The target is a bacterial isochorismatase hydrolase.

Target sequence: MLDLDNTALVVIDVQGKLAELMHQKESLFENLARLIQGAQILEMPIILTEQYPKGLGRTIDALSSLMPAVTPVEKITFSCCANPDFSEVLRGLHRKQLLVCGIETHICVYQTTMDLLTAGYEVHIVSDAVSSRSAHNKQLGLERMKSAGAVLTGTEMALFELLHIAQGEKFKQISKLVK

Starting minibinder: MPTAREIAQEYIRLVDEERDSPDFIVALMYAGLALVQLPGMDEEKKERIVELLFQAANSDDEAERQRLFDQARALVS

Predicted starting complex, target first:
């Protein structure tokens, strides 16, 4: 089960025009925003990546505005782990449980997850906060990551798992986000 | 073994095949990503071609997208 002191959020490549092409993009963006805001409320570290932003554009404004203190790690590789700056930032957090979200489920999310699992991380895929340009490719990515040992979760499920208890100011704030 | 120019021409031809397809925008993005990493090409020319491909992909105007792609294709010729 997720332990808040051992968990970090990885937000992968939710950029420009490509993000606008995702299957169920409105629901995807809403859940990504909830997940990011929940991570901020819980004071959980966030790593944000961008694939070649000079060409693909930056993280969409709806999400980047929620992370003003987070500097994106820029990469040209599909797997985030193949980028030395990403690996250094991640190792420096000393967190072994990772919530993973972003696009595309079957490319960058998938390849990053496979590398994270090989590196010994416990990987939780936030299945309602990942997408691909088609439902089919999203489903393929999810099935492959689950078969490899990743855990499938959802935005509300992950946030309540981190809370553990239905009381206090953090619970009130999280409940408002997911409702 | 194909030259860098021949490889670039092949990527452009594949994009041209998708010109009237709903996949045109993604085809432009994939060609841009592939060419940015292609060794053995004049770097200034490559940078201009890649810039045009991504400008075309990111455009909200189909006529502008087509014109920008035509400019990229002319540079690879």
């Amino acid at each position: 089960m997720l332990d808040l002191d051992n968990t970090a959020l990885v937000v992968i490549d939710v950029q420009g025009k490509l993000a606008e092409l995702m299957h169920q993009k409105e629901s995807l963006f809403e859940n990504l925003a909830r997940l990011i805001q929940g991570a901020q409320i819980l004071e959980m570290p966030i790593i944000l990546t961008e694939q070649y932003p000079k060409g693909l554009g930056r993280t969409i404004d709806a999400l980047s505005s929620l992370m003003p203190a987070v500097t994106p790690v820029e990469k040209i590789t599909f797997s985030c782990c193949a980028n030395p700056d990403f690996s250094e930032v991640l190792r420096g957090l000393h967190r072994k449980q990772l919530l993973v979200c972003g696009i595309e489920t079957h490319i960058c999310v998938y390849q990053t997850t496979m590398d994270l699992l090989t590196a010994g991380y416990e990987v939780h895929i936030v299945s309602d906060a990942v997408s691909s340009r088609s439902a089919h490719n999203k489903q393929l990515g999810l099935e492959r990551m689950k078969s490899a040992g990743a855990v499938l979760t959802g935005t509300e499920m992950a946030l309540f798992e981190l809370l553990h208890i239905a009381q206090g100011e953090k619970f009130k704030q999280i409940s408002k986000l997911v409702k | 073994m194909p030259t860098a120019r021949e490889i670039a021409q092949e990527y452009i031809r594949l994009v041209d095949e998708e010109r009237d397809s709903p996949d045109f925008i993604v085809a432009l993005m994939y060609a841009g990503l592939a060419l940015v990493q292609l060794p053995g090409m004049d770097e200034e020319k490559k940078e201009r071609i890649v810039e045009l491909l991504f400008q075309a992909a990111n455009s909200d105007d189909e006529a502008e997208r087509q014109r920008l792609f035509d400019q990229a294709r002319a540079l690879v010729s």

All structures and outcomes here come from computation, not from laboratory measurement.

The first candidate changes the binder's Val26 to Ala, Gln71 to Glu and Val76 to Ala. Compared with the start, it is probably the stronger binder. Only position 26, on helix 2, touches the target, and alanine still rests against target Arg133. Nearby, binder Ile25 shifts from target Lys17 to Leu21, while binder Tyr30 gives up a hydrogen bond to target Arg133 and settles against Phe78 and Ile107. The smaller side chain may allow this more hydrophobic fit, though no mutation is tested alone. All three are kept in the working design.

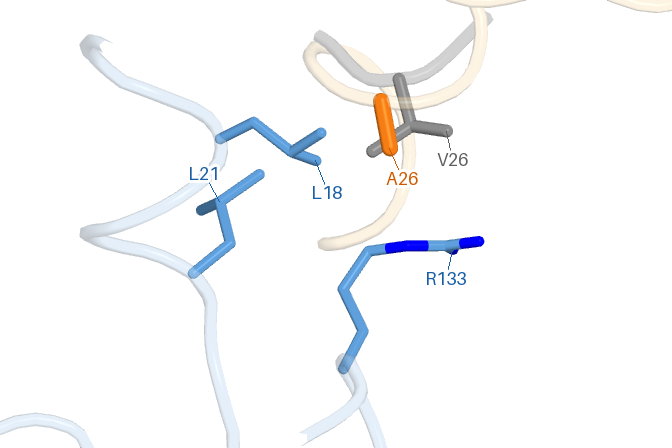
Val26 to Ala near target Leu18, Leu21 and Arg133, with the old side chain gray, the new one orange and target residues blue. These views use one predicted model apiece and draw its polar contacts as dashes; only those that persist from model to model count as bonds in the text.

The next candidate combines Tyr30 to Arg, Leu33 to Ile and Gln37 to Lys. Predicted affinity falls steeply, and no reliable complex emerges. In the working design, Tyr30 both covers a hydrophobic patch and hydrogen bonds to target Glu104, Leu33 lies against target Gln51, Tyr52 and Leu56, and Gln37 meets target Ile76. Placing charges beside nonpolar groups may be costly.

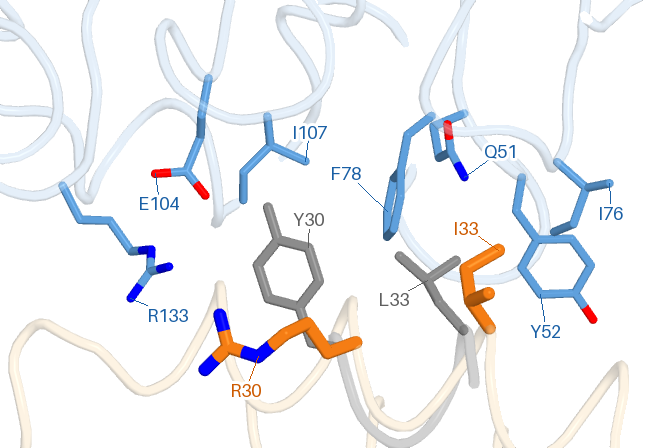
Leu33 to Ile and Tyr30 to Arg, laid onto the earlier pose near target Tyr52, Phe78 and Glu104.

Ile25 to Phe, Ala26 to Ser and Phe54 to Trp come next. The prediction flags a large loss of affinity, with the binder's placement uncertain. Phe54, on helix 3, normally fits against target Tyr52, Gly55 and Leu56. Larger side chains there and beside target Leu21 may crowd the interface.

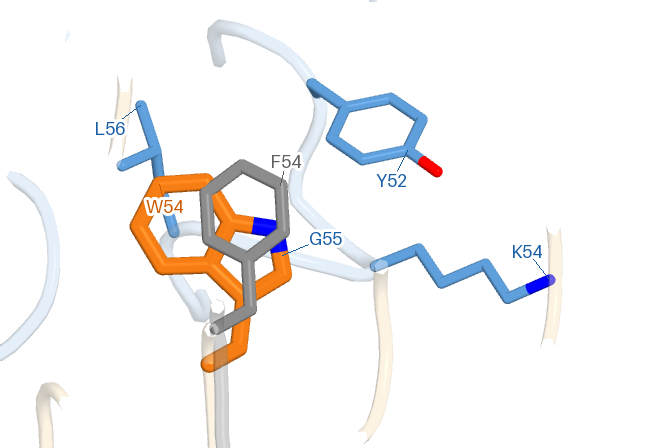
Phe54 to Trp, laid onto the earlier pose near target Tyr52, Gly55 and Leu56.

Another candidate carries Asp23 to Asn, Leu33 to Gln, Gln37 to Ala and Phe54 to Arg. It is expected to bind much worse, and its position on the target is unresolved. Neutral asparagine cannot reproduce the salt bridge from Asp23 to target Arg133. Both hydrophobic partners of target Tyr52 and Leu56 at positions 33 and 54 also turn polar, plausibly weakening that patch.

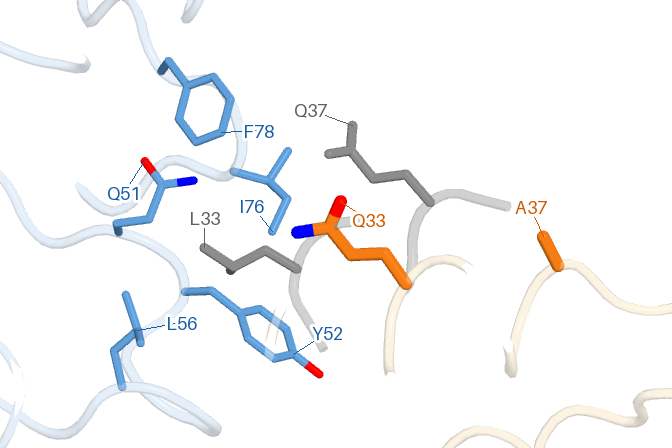
Leu33 to Gln and Gln37 to Ala, laid onto the earlier pose near target Tyr52, Leu56 and Ile76.

With Ala26 to Tyr, Tyr30 to Met, Val36 to Ile and Ala57 to Gln, the candidate is probably far weaker than the working design. Tyr26 reaches target Leu18 and hydrogen bonds to Glu104, Ile36 adds target Ile76, and Gln57 only grazes the surface. However, Met30 makes no lasting contact, and binder Ile25, Met29 and Leu33 lose target Leu21, Lys17 and Gln51, respectively. The new contacts apparently cannot replace the old fit.

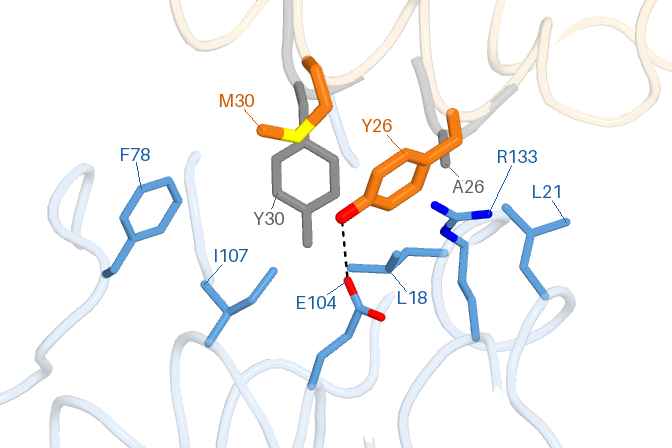
Ala26 to Tyr and Tyr30 to Met near target Phe78, Glu104 and Arg133.

Leu33 to Trp, Val36 to Tyr, Gln37 to Tyr and Asn58 to Ser follow. Predicted affinity drops sharply, without a dependable binding arrangement. The added rings may be too bulky for the surface around target Tyr52 and Ile76. Serine may also be too short to keep the hydrogen bond from Asn58 to the backbone of target Gly55.

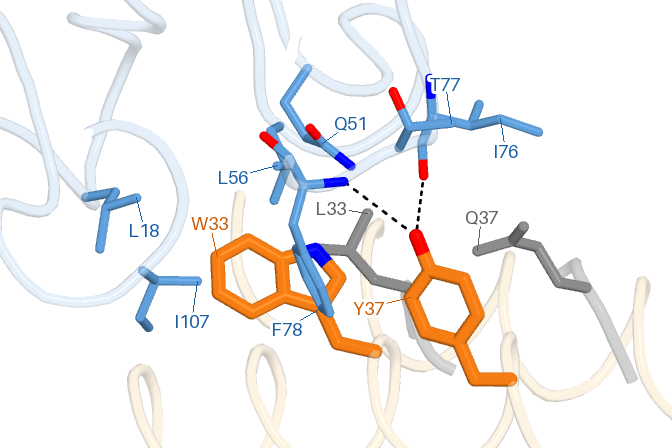
Leu33 to Trp and Gln37 to Tyr near target Gln51, Leu56 and Ile76.

The next set is Ala26 to Ile, Leu33 to Tyr and Gln37 to Glu. The computed verdict is much weaker binding, and the binder finds no convincing position. Added bulk against target Arg133 and Leu56, or a charge beside target Ile76, could be responsible.

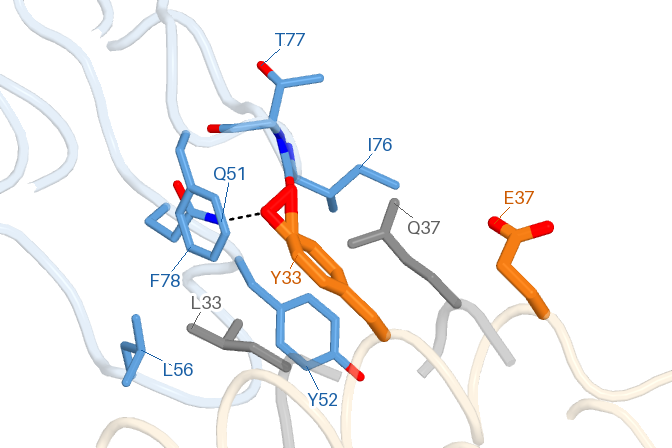
Leu33 to Tyr and Gln37 to Glu near target Tyr52, Leu56 and Ile76.

A further candidate has Tyr11 to Arg, Ala26 to Thr, Met29 to Phe and Val36 to Glu. It is predicted to bind far worse. The contacts do not explain this: Phe29 keeps methionine's target partners Lys17, Leu18 and Leu56, Glu36 stays against target Tyr52, and Thr26 adds a hydrogen bond to target Arg133. Binder Ile25 even regains target Lys17. Charge at position 36 could be unfavorable, or the mutation at position 11, away from the interface on helix 1, could disturb the fold.

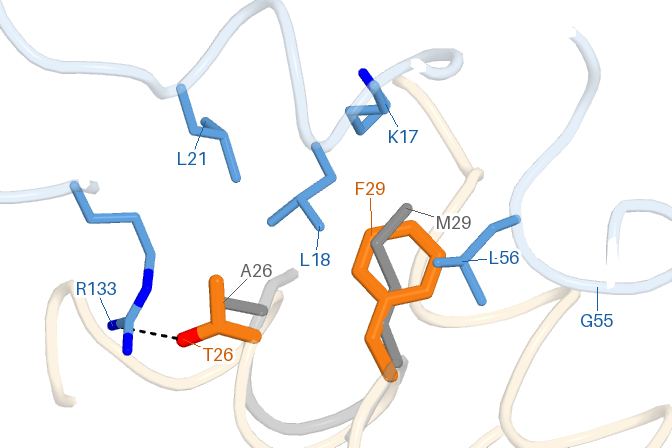
Met29 to Phe and Ala26 to Thr near target Lys17, Leu18, Leu56 and Arg133.

Asp23 to Phe, Ala57 to Lys and Ser59 to Thr are tried together. Against the working design, this candidate is likely much weaker, and its docking is uncertain. Phenylalanine cannot form the salt bridge to target Arg133. Positions 57 and 59 previously only brush target Lys17, which a new lysine might repel.

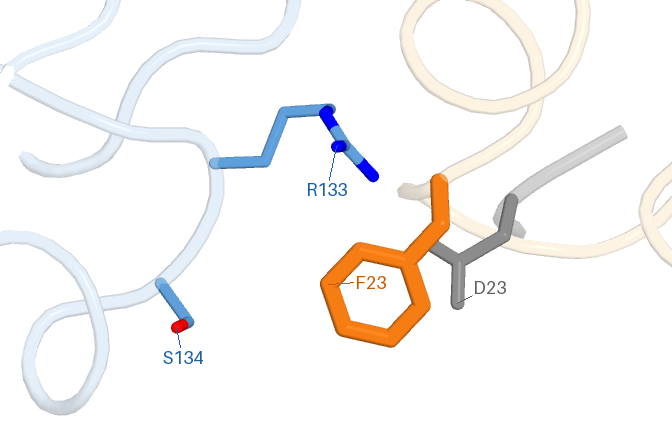
Asp23 to Phe, laid onto the earlier pose near target Arg133 and Ser134.

Next are Ile25 to Gly, Tyr30 to Glu, Ala31 to Val and Gly40 to Tyr. Modelled affinity plunges, leaving no trustworthy complex. Glycine removes the side chain that meets target Leu21 and tends to loosen helices, while Glu30 would bring negative charge toward target Glu104. Positions 31 and 40 have no stable target contacts in the working design.

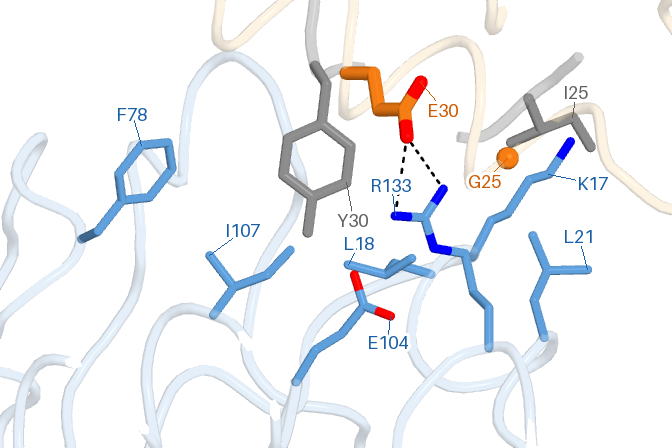
Tyr30 to Glu and Ile25 to Gly near target Leu21, Phe78 and Glu104.

The following candidate carries Met29 to Phe, Leu35 to Phe, Pro39 to Lys and Met41 to Leu. The prediction registers a gain in affinity. Phe29 again meets target Lys17, Leu18 and Leu56, and the other positions stay off the interface. A rigid ring may fill this site better than flexible methionine, but the unchanged contacts leave the cause open. Since Phe29 also appears in a much poorer candidate, the accompanying mutations evidently matter. All four enter the working design.

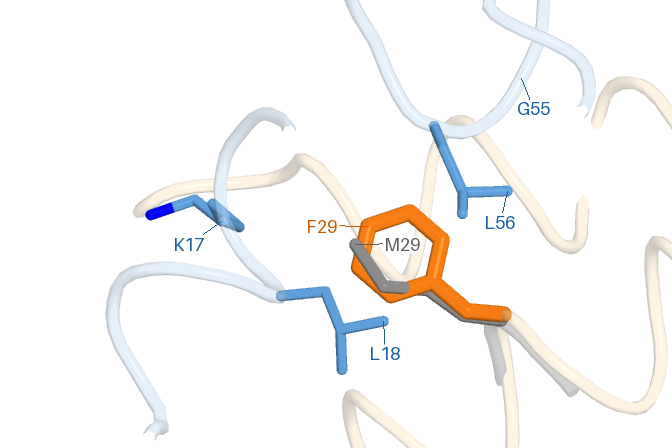
Met29 to Phe near target Lys17, Leu18, Gly55 and Leu56.

Phe29 to His, Tyr30 to Met, Leu33 to Asn and Asn58 to Tyr make up another candidate. It is expected to bind much less well, and cannot be placed reliably. Polar residues at 29 and 33 probably suit target Leu18 and Leu56 poorly, and the groups that hydrogen bond to target Glu104 and Gly55 are both replaced.

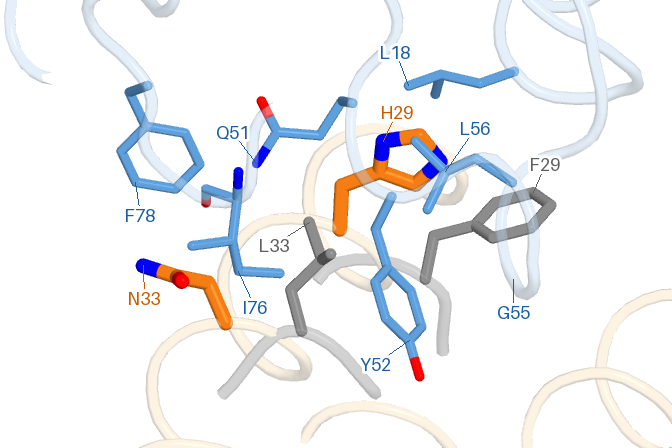
Phe29 to His and Leu33 to Asn, laid onto the earlier pose near target Leu18, Tyr52 and Leu56.

With Asp23 to Glu, Lys39 to Pro, Arg73 to Lys and Ala76 to Val, the candidate is probably about as good a binder as the working design. Glu23 preserves the salt bridge to target Arg133, and the rest make no persistent target contact. Reverting positions 39 and 76 suggests that neither is essential to the earlier gains. The working design is unchanged.

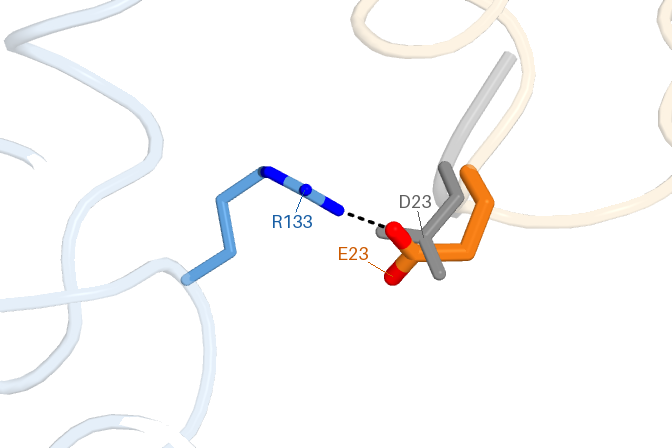
Asp23 to Glu beside target Arg133.

Ala26 to Tyr, Phe29 to Ile, Leu33 to Glu and Gln37 to Asn come next. Predicted affinity declines greatly. Tyr26 hydrogen bonds to target Glu104, Glu33 does so to target Gln51, and binder Val50 reaches target Tyr52. Yet Ile29 loses target Lys17, Glu33 loses Tyr52, and Asn37 hardly reaches Ile76. The added hydrogen bonds seem not to offset poorer packing and a charge beside target Leu56.

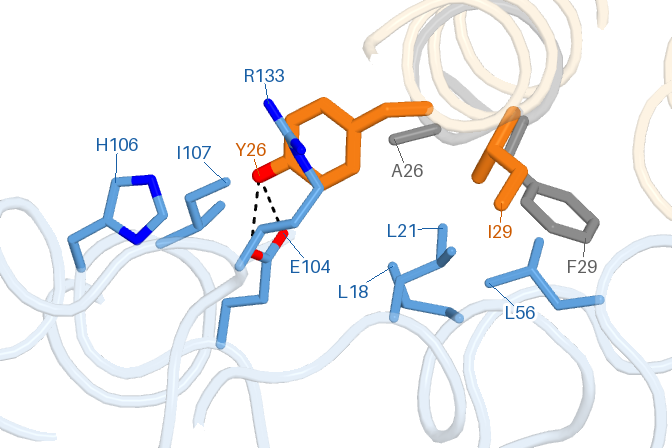
Ala26 to Tyr and Phe29 to Ile near target Leu18, Leu56, Glu104 and Arg133.

Another candidate joins Asp23 to Glu, Tyr30 to His and Phe54 to Ile. The computed result is a large drop in affinity, with no well-defined binding mode. Because Glu23 is tolerated earlier, suspicion falls on the other two mutations, whose smaller side chains may cover target Phe78, Ile107 and Tyr52 less well.

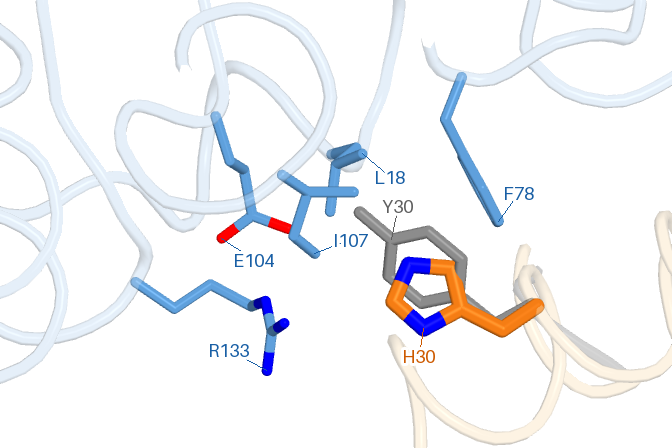
Tyr30 to His near target Phe78, Glu104 and Ile107.

The best design overall carries Val26 to Ala, Met29 to Phe, Leu35 to Phe, Pro39 to Lys, Met41 to Leu, Gln71 to Glu and Val76 to Ala. It is predicted to bind far better than the start, with a confidently modelled interface.

Final sequence: MPTAREIAQEYIRLVDEERDSPDFIAALFYAGLAFVQLKGLDEEKKERIVELLFQAANSDDEAERQRLFDEARALAS

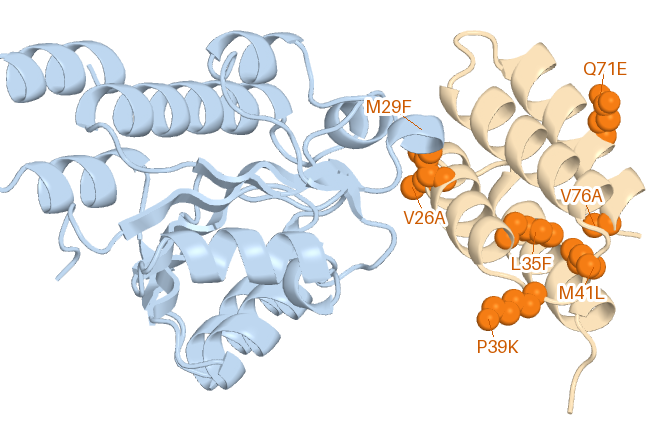
The whole final complex, with the target pale blue, the binder pale orange and side chains that differ from the start as orange spheres.

For this target, the predictions favor a closely fitted, largely hydrophobic face on binder helices 2 and 3. Phe29, Leu33 and Phe54 surround target Leu56, with Phe29 extending to Leu18 and the other two to Tyr52. Binder Ile25, Val36 and Gln37 extend this face to target Leu21, Tyr52 and Ile76. At position 30 the favored residue is tyrosine, whose ring meets target Phe78 and Ile107 and whose hydroxyl can bond to Glu104. Small alanine is favored at 26, and either acidic residue at 23, both facing target Arg133. Binder Asn58 bonds to the backbone of target Gly55, and Asp60 pairs with target Lys17, although the like charge of binder Arg65 remains nearby.

The predictions discourage adding charge or polarity to the hydrophobic face, enlarging position 26, and trading packing for hydrogen bonds. Every candidate that replaces Tyr30, Leu33, Gln37 or Phe54 is predicted to bind far worse, but each carries several mutations, so these preferences remain inferences.